The target is a Fido domain-containing protein.

Target sequence: MTVYVELPHAVGVLEALGLHVRDIGLLSSALARPSSSMFGTEAYPELEVKAAALLSSLSQNHPLFDGNKRFSWVITLTFLELNGVVIDMDVETAFALVLRAAQNQASLTEIAEAFGAHIR

Starting minibinder: HRPGESDEERRERRRLERLAQRVFVLLAAGLIALFAKERRSRAEEREIRGLEIVIRDLAEHPEDYIRMIAERGIRTEDDTKRFVRELVEKAAQ

The two are predicted to dock like this:
């Protein structure tokens, strides 16, 4: 059973960081995407694809006044950690991936494959 | 890229930065896992406070944590988890 980052949990982390939400609806929408379903079928059945959807939505939705790319990355790694997966990716590869995701220039499959290739 | 930094120094700096990020991820995951529980002990409530303190401090002063990681010779996942546990325990006091 997948453990998701829910809105109250994300807000708790943001408050601990001193970060400020610009649009709570966009934050909520991004956090909900990995658990999306249609007619009882999960839109993203595999964990790495769920993580890709989370990264993509957080980075593109721009829910914070500042720090959206960093937040999207660390929350996505946290989501994976909650589900027993550790990603070991160098800073340059991670930055490029997050930037491409934020610009809608990396497919969910591409992002998920990058996660799978760097599982520790 | 920093002036006067050797290739070896650059690799070490980047390794330390990755470990500091790993510390943050462990703190955030620990906090979320405790928030998700229906019931928490007094010890777990103290742990939440410690997690919140360390998360804020790391975000505000990342260089202090990078220095501590270097000084303590932290390299393995087990080292990192032990470091996180100690940080949270001290902050929760």
């Amino acid at each position: 059973m997948t453990v998701y980052v829910e809105l109250p949990h994300a807000v708790g982390v943001l408050e601990a960081l001193g970060l400020h939400v610009r649009d709570i609806g966009l934050l909520s929408s991004a956090l909900a995407r990995p658990s999306s379903s249609m007619f009882g079928t999960e839109a993203y059945p595999e964990l790495e694809v769920k993580a890709a959807a989370l990264l993509s939505s957080l980075s593109q939705n721009h829910p914070l006044f500042d720090g959206n790319k960093r937040f999207s990355w660390v929350i996505t790694l946290t989501f994976l950690e909650l589900n027993g997966v550790v990603i070991d990716m160098d800073v340059e590869t991670a930055f490029a991936l997050v930037l491409r995701a934020a610009q809608n220039q990396a497919s969910l499959t591409e992002i998920a494959e990058a996660f799978g290739a760097h599982i520790r | 890229h920093r002036p006067g930094e050797s290739d070896e120094e650059r690799r070490e700096r980047r390794r330390l930065e990755r470990l500091a990020q790993r510390v943050f991820v462990l703190l955030a995951a620990g906090l979320i896992a405790l928030f998700a529980k229906e019931r928490r002990s007094r010890a777990e409530e103290r742990e939440i406070r410690g997690l919140e303190i360390v998360i804020r401090d790391l975000a505000e002063h990342p260089e202090d944590y990078i220095r501590m990681i270097a000084e303590r010779g932290i390299r393995t996942e087990d080292d990192t988890k032990r470091f996180v546990r100690e940080l949270v325990e001290k902050a929760a006091q």

All structures and outcomes here are computed predictions, and none has been checked by experiment.

Step 1. On the binder's first helix, Q21 hydrogen-bonds to target W73 and rests against L77. What does Q21M do?

Prediction: Predicted affinity is higher, and Q21M joins the baseline, the best design so far. Methionine gives up the hydrogen bond but contacts target W73, V74 and L77, a hydrophobic patch that probably suits a flexible nonpolar chain better than an amide.

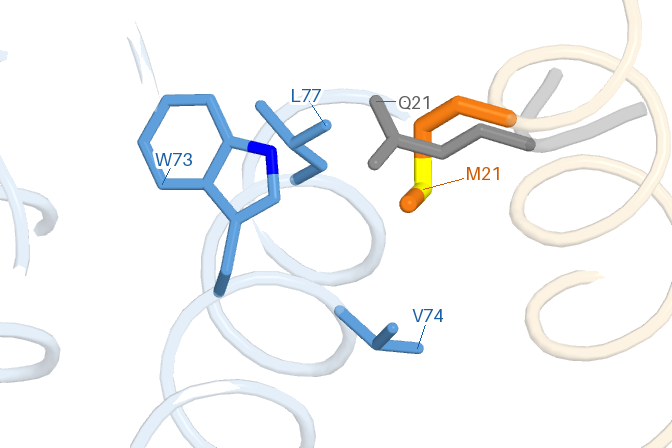
Q21M beside target W73, V74 and L77, with the old side chain gray, the new one orange and target residues blue. Only one of the repeated predictions is pictured each time, with dashes for its possible hydrogen bonds; a bond that most other predictions lack is treated as absent in the text.

Step 2. One turn along, binder V25 lies against target L77 and E81. How does V25Y fare?

Prediction: The predicted loss is large, and the baseline stands. The variant has no reliable bound arrangement, perhaps because tyrosine cannot fit the space valine occupies.

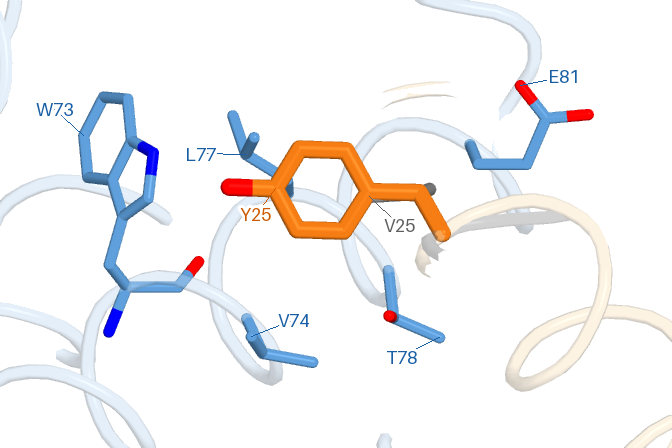
V25Y laid onto the earlier design's pose, with target W73, V74, L77, T78 and E81.

Step 3. Binder L26 only grazes target E81. What follows from L26E?

Prediction: The mutation is expected to hurt badly and is dropped. The binder can no longer be placed with confidence. An acid might repel target E81, or leucine may support the binder's own fold.

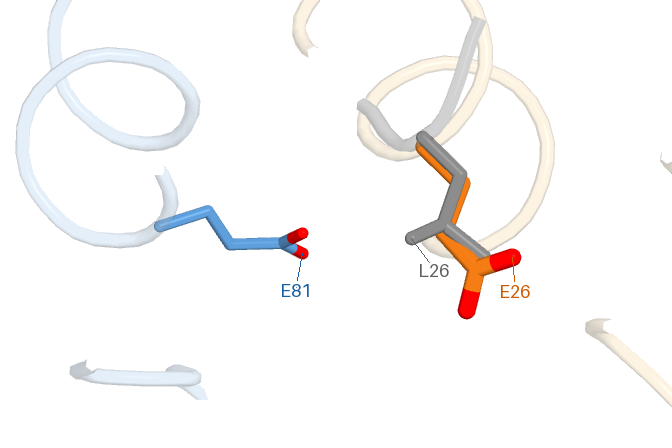
L26E with target E81.

Step 4. Binder R22 forms a salt bridge with target E81, touches V86 and lies near the like-charged R120, while binder L26 skims target E81. What about R22Y with L26A?

Prediction: The pair greatly underperforms in silico and is set aside. Y22 touches target I87 and hydrogen-bonds to the backbone of I87 and M89, while A26 remains marginal. The salt bridge disappears, as do contacts from binder A28 to target T78 and from binder L31 and I32 to target V13. The helix may sit less well, through either mutation.

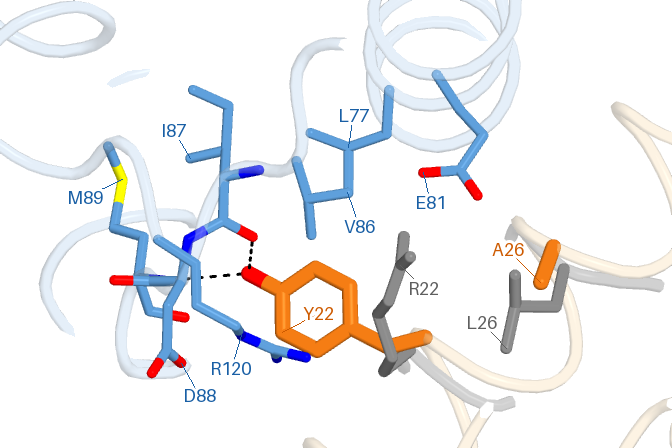
R22Y and L26A with target L77, E81, V86, I87, M89 and R120.

Step 5. Binder I32 nestles among target V5, H9, V13 and L82. What is the effect of I32A?

Prediction: Predicted affinity is much lower, so isoleucine stays. Alanine reaches only target H9, probably leaving a mostly hydrophobic pocket unfilled.

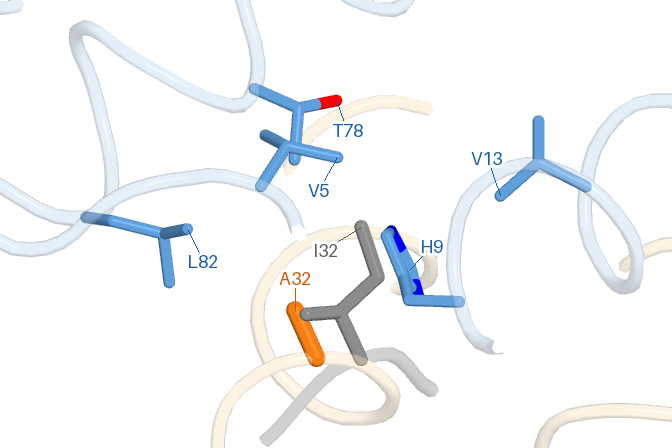
I32A among target V5, H9, V13, T78 and L82.

Step 6. On the first helix, binder E17 touches target V91, and binder L31 touches target V13. How do E17D and L31M perform together?

Prediction: They bring a predicted loss and are not kept. M31 still meets target V13, but the shorter D17 hardly reaches V91. That reduced reach may matter, although the two mutations cannot be separated.

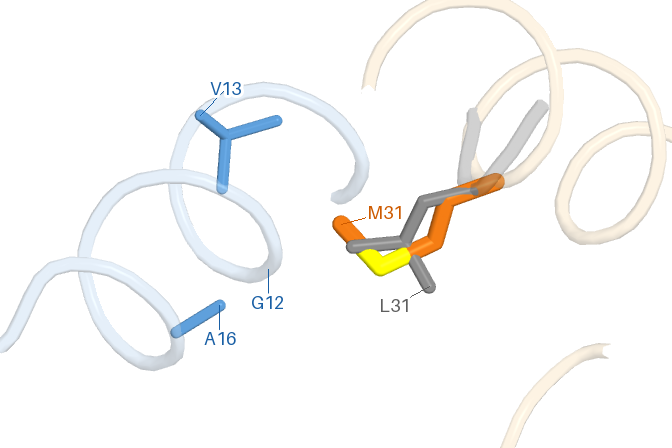
L31M with target G12, V13 and A16.

Step 7. Binder E17 meets target V91, and binder R22 engages target E81 and V86. What happens with E17W plus R22Y?

Prediction: This combination is expected to hurt greatly, leaving the baseline unchanged. The binder adopts a different pose in which neither aromatic residue holds a consistent target contact. Step 4 also contains R22Y, which casts suspicion on removing the arginine without isolating it.

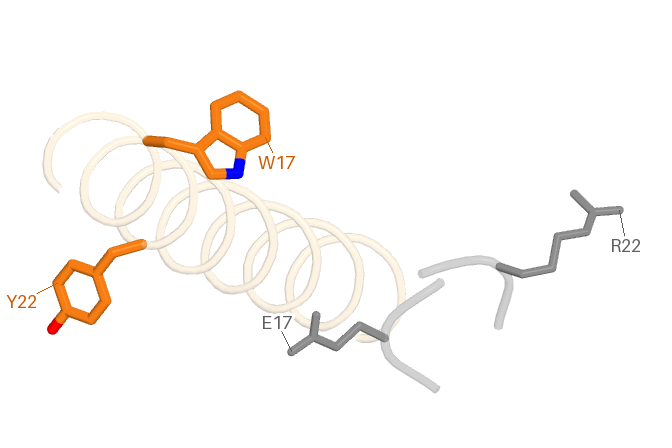
R22Y and E17W, with the old binder laid onto the new pose.

Step 8. Binder M21 covers target W73, V74 and L77. How does M21R compare?

Prediction: Arginine underperforms by a wide margin in silico, and methionine remains. R21 keeps target L77 and hydrogen-bonds to the backbone of M89, but leaves W73 and V74. As in step 1, nonpolar coverage here seems worth more than a hydrogen bond.

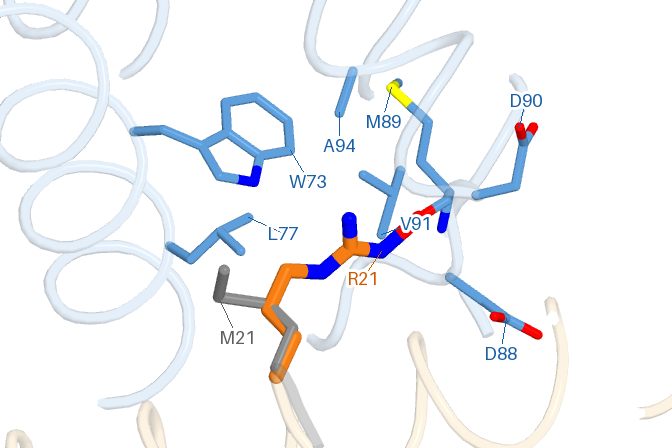
M21R with target W73, L77, M89 and nearby residues.

Step 9. On the second helix, binder E52 leans against target A16. What comes of E52D?

Prediction: A large predicted loss results, and glutamate is retained. D52 has no lasting target contact. Binder M21, A28 and L31 lose target W73, T78 and V13 respectively, while binder R14 and A59 gain packing against target E92 and L17. This suggests a shifted interface, but the contacts do not explain why so small a change would cause it.

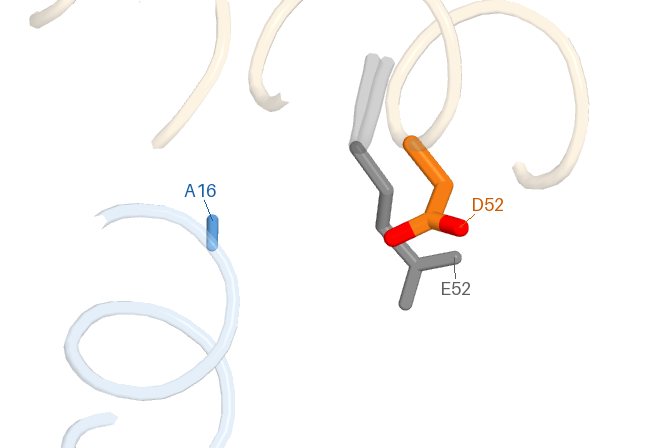
E52D with target A16.

Step 10. Late in the first helix, binder A33 has no stable target contact, and F35 touches target H9 and G12. What do A33R and F35R do together?

Prediction: The pair is expected to help, and both enter the baseline. R33 forms a salt bridge with target E81, hydrogen-bonds to its backbone and lies against L82. R35 only brushes target H9 and G12, and binder E52 loses target A16. The new charge pairing is a plausible source of the gain, though neither mutation is tried alone.

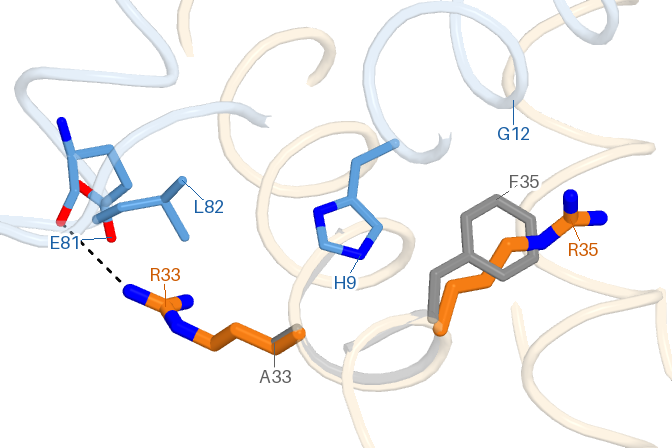
A33R and F35R with target H9, G12, E81 and L82.

Step 11. Binder F24 sits against target L17 and V74. How does F24L turn out?

Prediction: Leucine outperforms phenylalanine in silico and is carried forward. It touches the same target residues, so the contacts alone give no explanation. A smaller, still hydrophobic side chain may fit more comfortably.

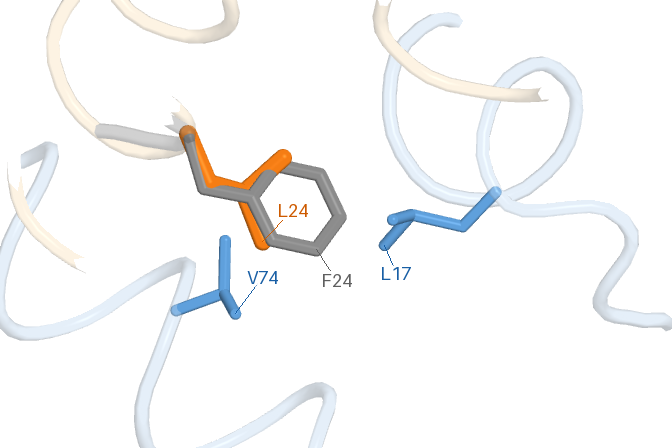
F24L with target L17 and V74.

Step 12. Binder E17 rests on target V91. What does E17V change?

Prediction: Predicted affinity is about the same, so the baseline keeps E17. Valine also touches target V91, suggesting that charge is unnecessary here. Binder R14 gains contacts with target D90, V91 and E92, while binder R18 loses M89 and D90, possibly an even trade.

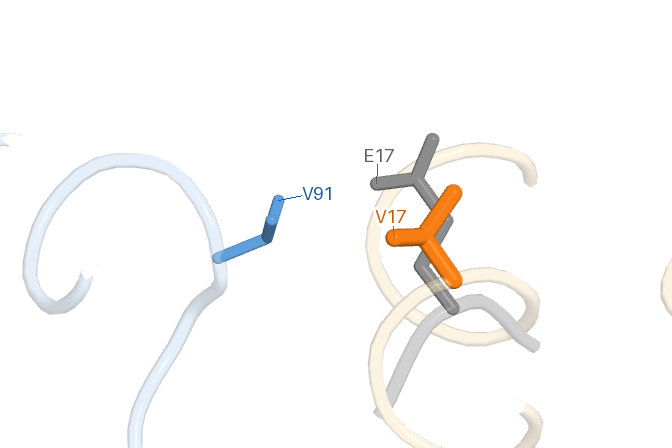
E17V with target V91.

Step 13. Binder V25 contacts target L77 and E81, and I55 on the binder's second helix contacts target A16 and L17. What results from V25H with I55L?

Prediction: Predicted affinity is far lower, and neither is kept. H25 retains only target L77, and L55 only A16. Binder M21 also loses target V74 and L77, and binder E17 loses V91. Crowding at position 25 would agree with step 2, but I55L may contribute.

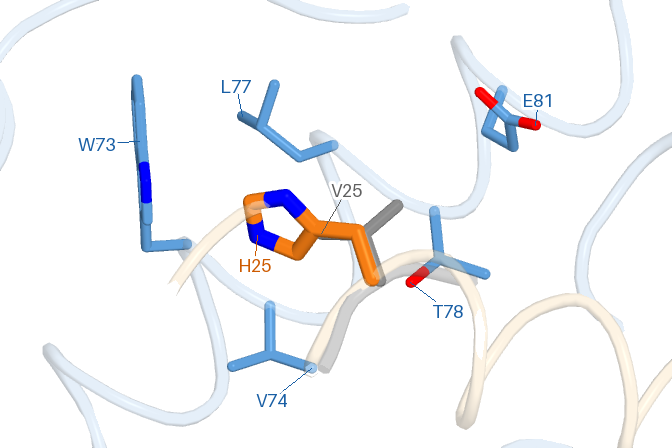
V25H with target W73, V74, L77, T78 and E81.

Step 14. Binder R35 just skims target H9, and T80 on the binder's fourth helix makes no regular target contact. What about R35L with T80V?

Prediction: The variant is roughly level in silico, and the baseline holds. L35 meets target H9, while V80 stays out of contact. Binder E52 regains target A16, but R33 loses its hydrogen bond to the target E81 backbone. Arginine therefore seems optional at position 35.

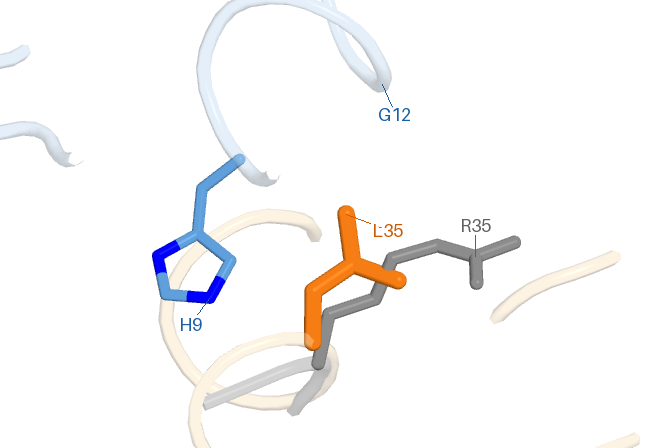
R35L with target H9 and G12.

Step 15. Binder R14 makes a salt bridge with target E92, and binder E17 touches target V91. How do R14K and E17W fare?

Prediction: Little change is expected, and neither is adopted. K14 pairs with target D90 and E92, W17 rests on V91, and binder E52 regains target A16. Tryptophan appears tolerable in this setting, which points further toward R22Y as the difficulty in step 7.

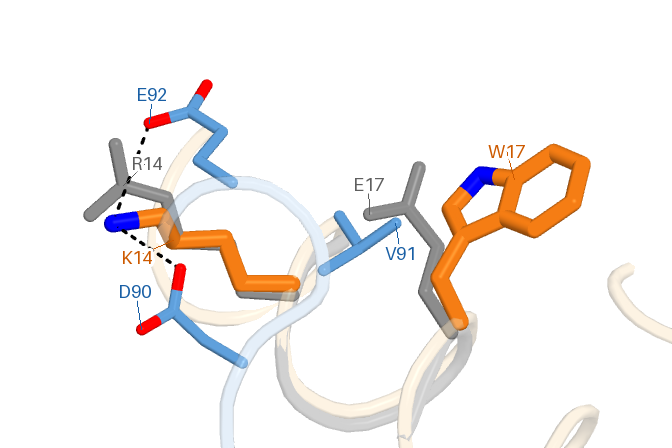
R14K and E17W with target D90, V91 and E92.

Step 16. Early in the first helix, binder R13 also forms a salt bridge with target E92. What does R13L do?

Prediction: There is no clear predicted gain or loss, and R13 stays. Leucine makes no persistent target contact. Binder R14 exchanges its salt bridge to target E92 for contact with D90, and binder R33 loses its hydrogen bond to the E81 backbone. The E92 bridges may add little, as is common for exposed charge pairs.

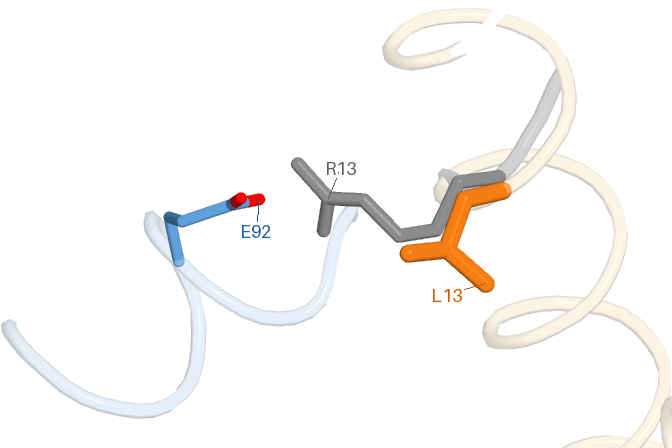
R13L with target E92.

Step 17. Binder A28 is tucked against target V13 and T78. What is the result of A28V?

Prediction: Modelled affinity is essentially unchanged, so alanine remains. Valine keeps both partners, but binder L24, A29 and L31 lose target L17, E81 and V13 respectively. Any benefit from extra bulk may be offset by lifting neighbours away.

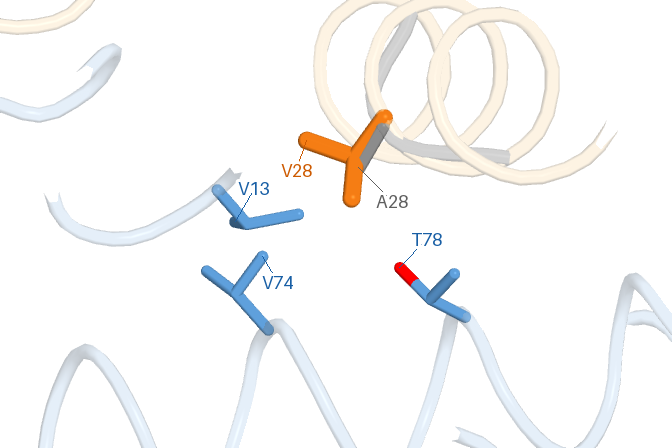
A28V with target V13, V74 and T78.

Step 18. Binder R13 pairs with target E92. How does R13K compare?

Prediction: The mutation is expected to be neutral and is not retained. Despite its charge, lysine does not hold the salt bridge, and binder R14 and R33 change contacts as in step 16. Position 13 again appears permissive.

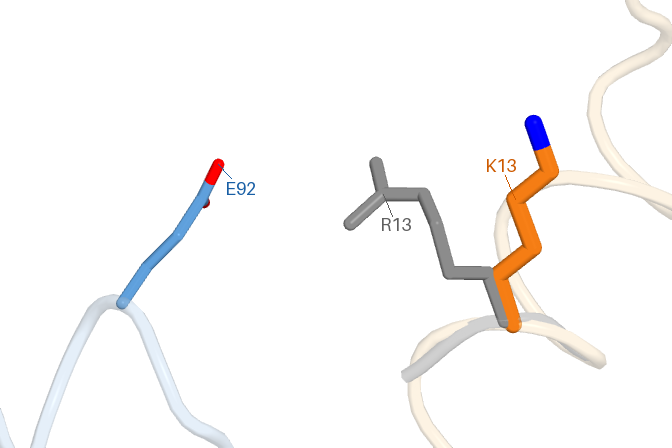
R13K with target E92.

The best design overall is the baseline from step 11, carrying Q21M, F24L, A33R and F35R. It far outperforms the start in silico, and its interface is modelled with confidence.

Final sequence: HRPGESDEERRERRRLERLAMRVLVLLAAGLIRLRAKERRSRAEEREIRGLEIVIRDLAEHPEDYIRMIAERGIRTEDDTKRFVRELVEKAAQ

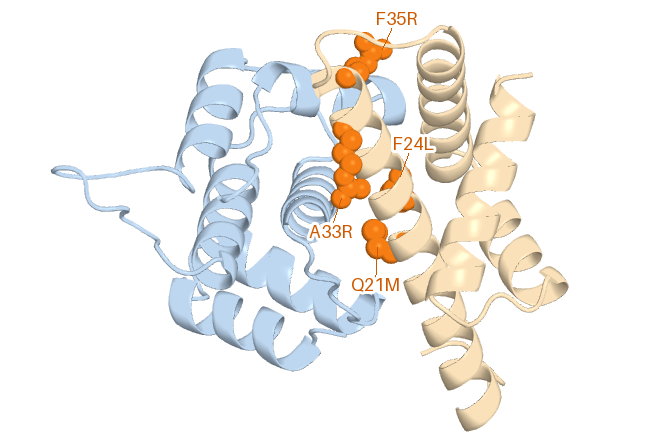
The final complex, with the target pale blue, the binder pale orange and side chains that differ from the start as orange spheres.

For this target, the predictions favor a binder helix with a closely fitted nonpolar face. That means methionine at 21 for target W73, V74 and L77, leucine at 24 for target L17 and V74, a compact valine at 25, alanine or valine at 28, and isoleucine at 32 among target V5, H9, V13 and L82. Beside this face, the favored design has arginines at 22 and 33 pairing with target E81, while I55 on its second helix covers target A16 and L17. Binder positions 13, 14, 17 and 35 appear more forgiving.

The predictions disfavor polar or charged residues at 21, bulky rings at 25, shrinking 32 and probably tyrosine at 22. They also favor keeping binder L26 and E52, where even a residue with little target contact can be costly to replace.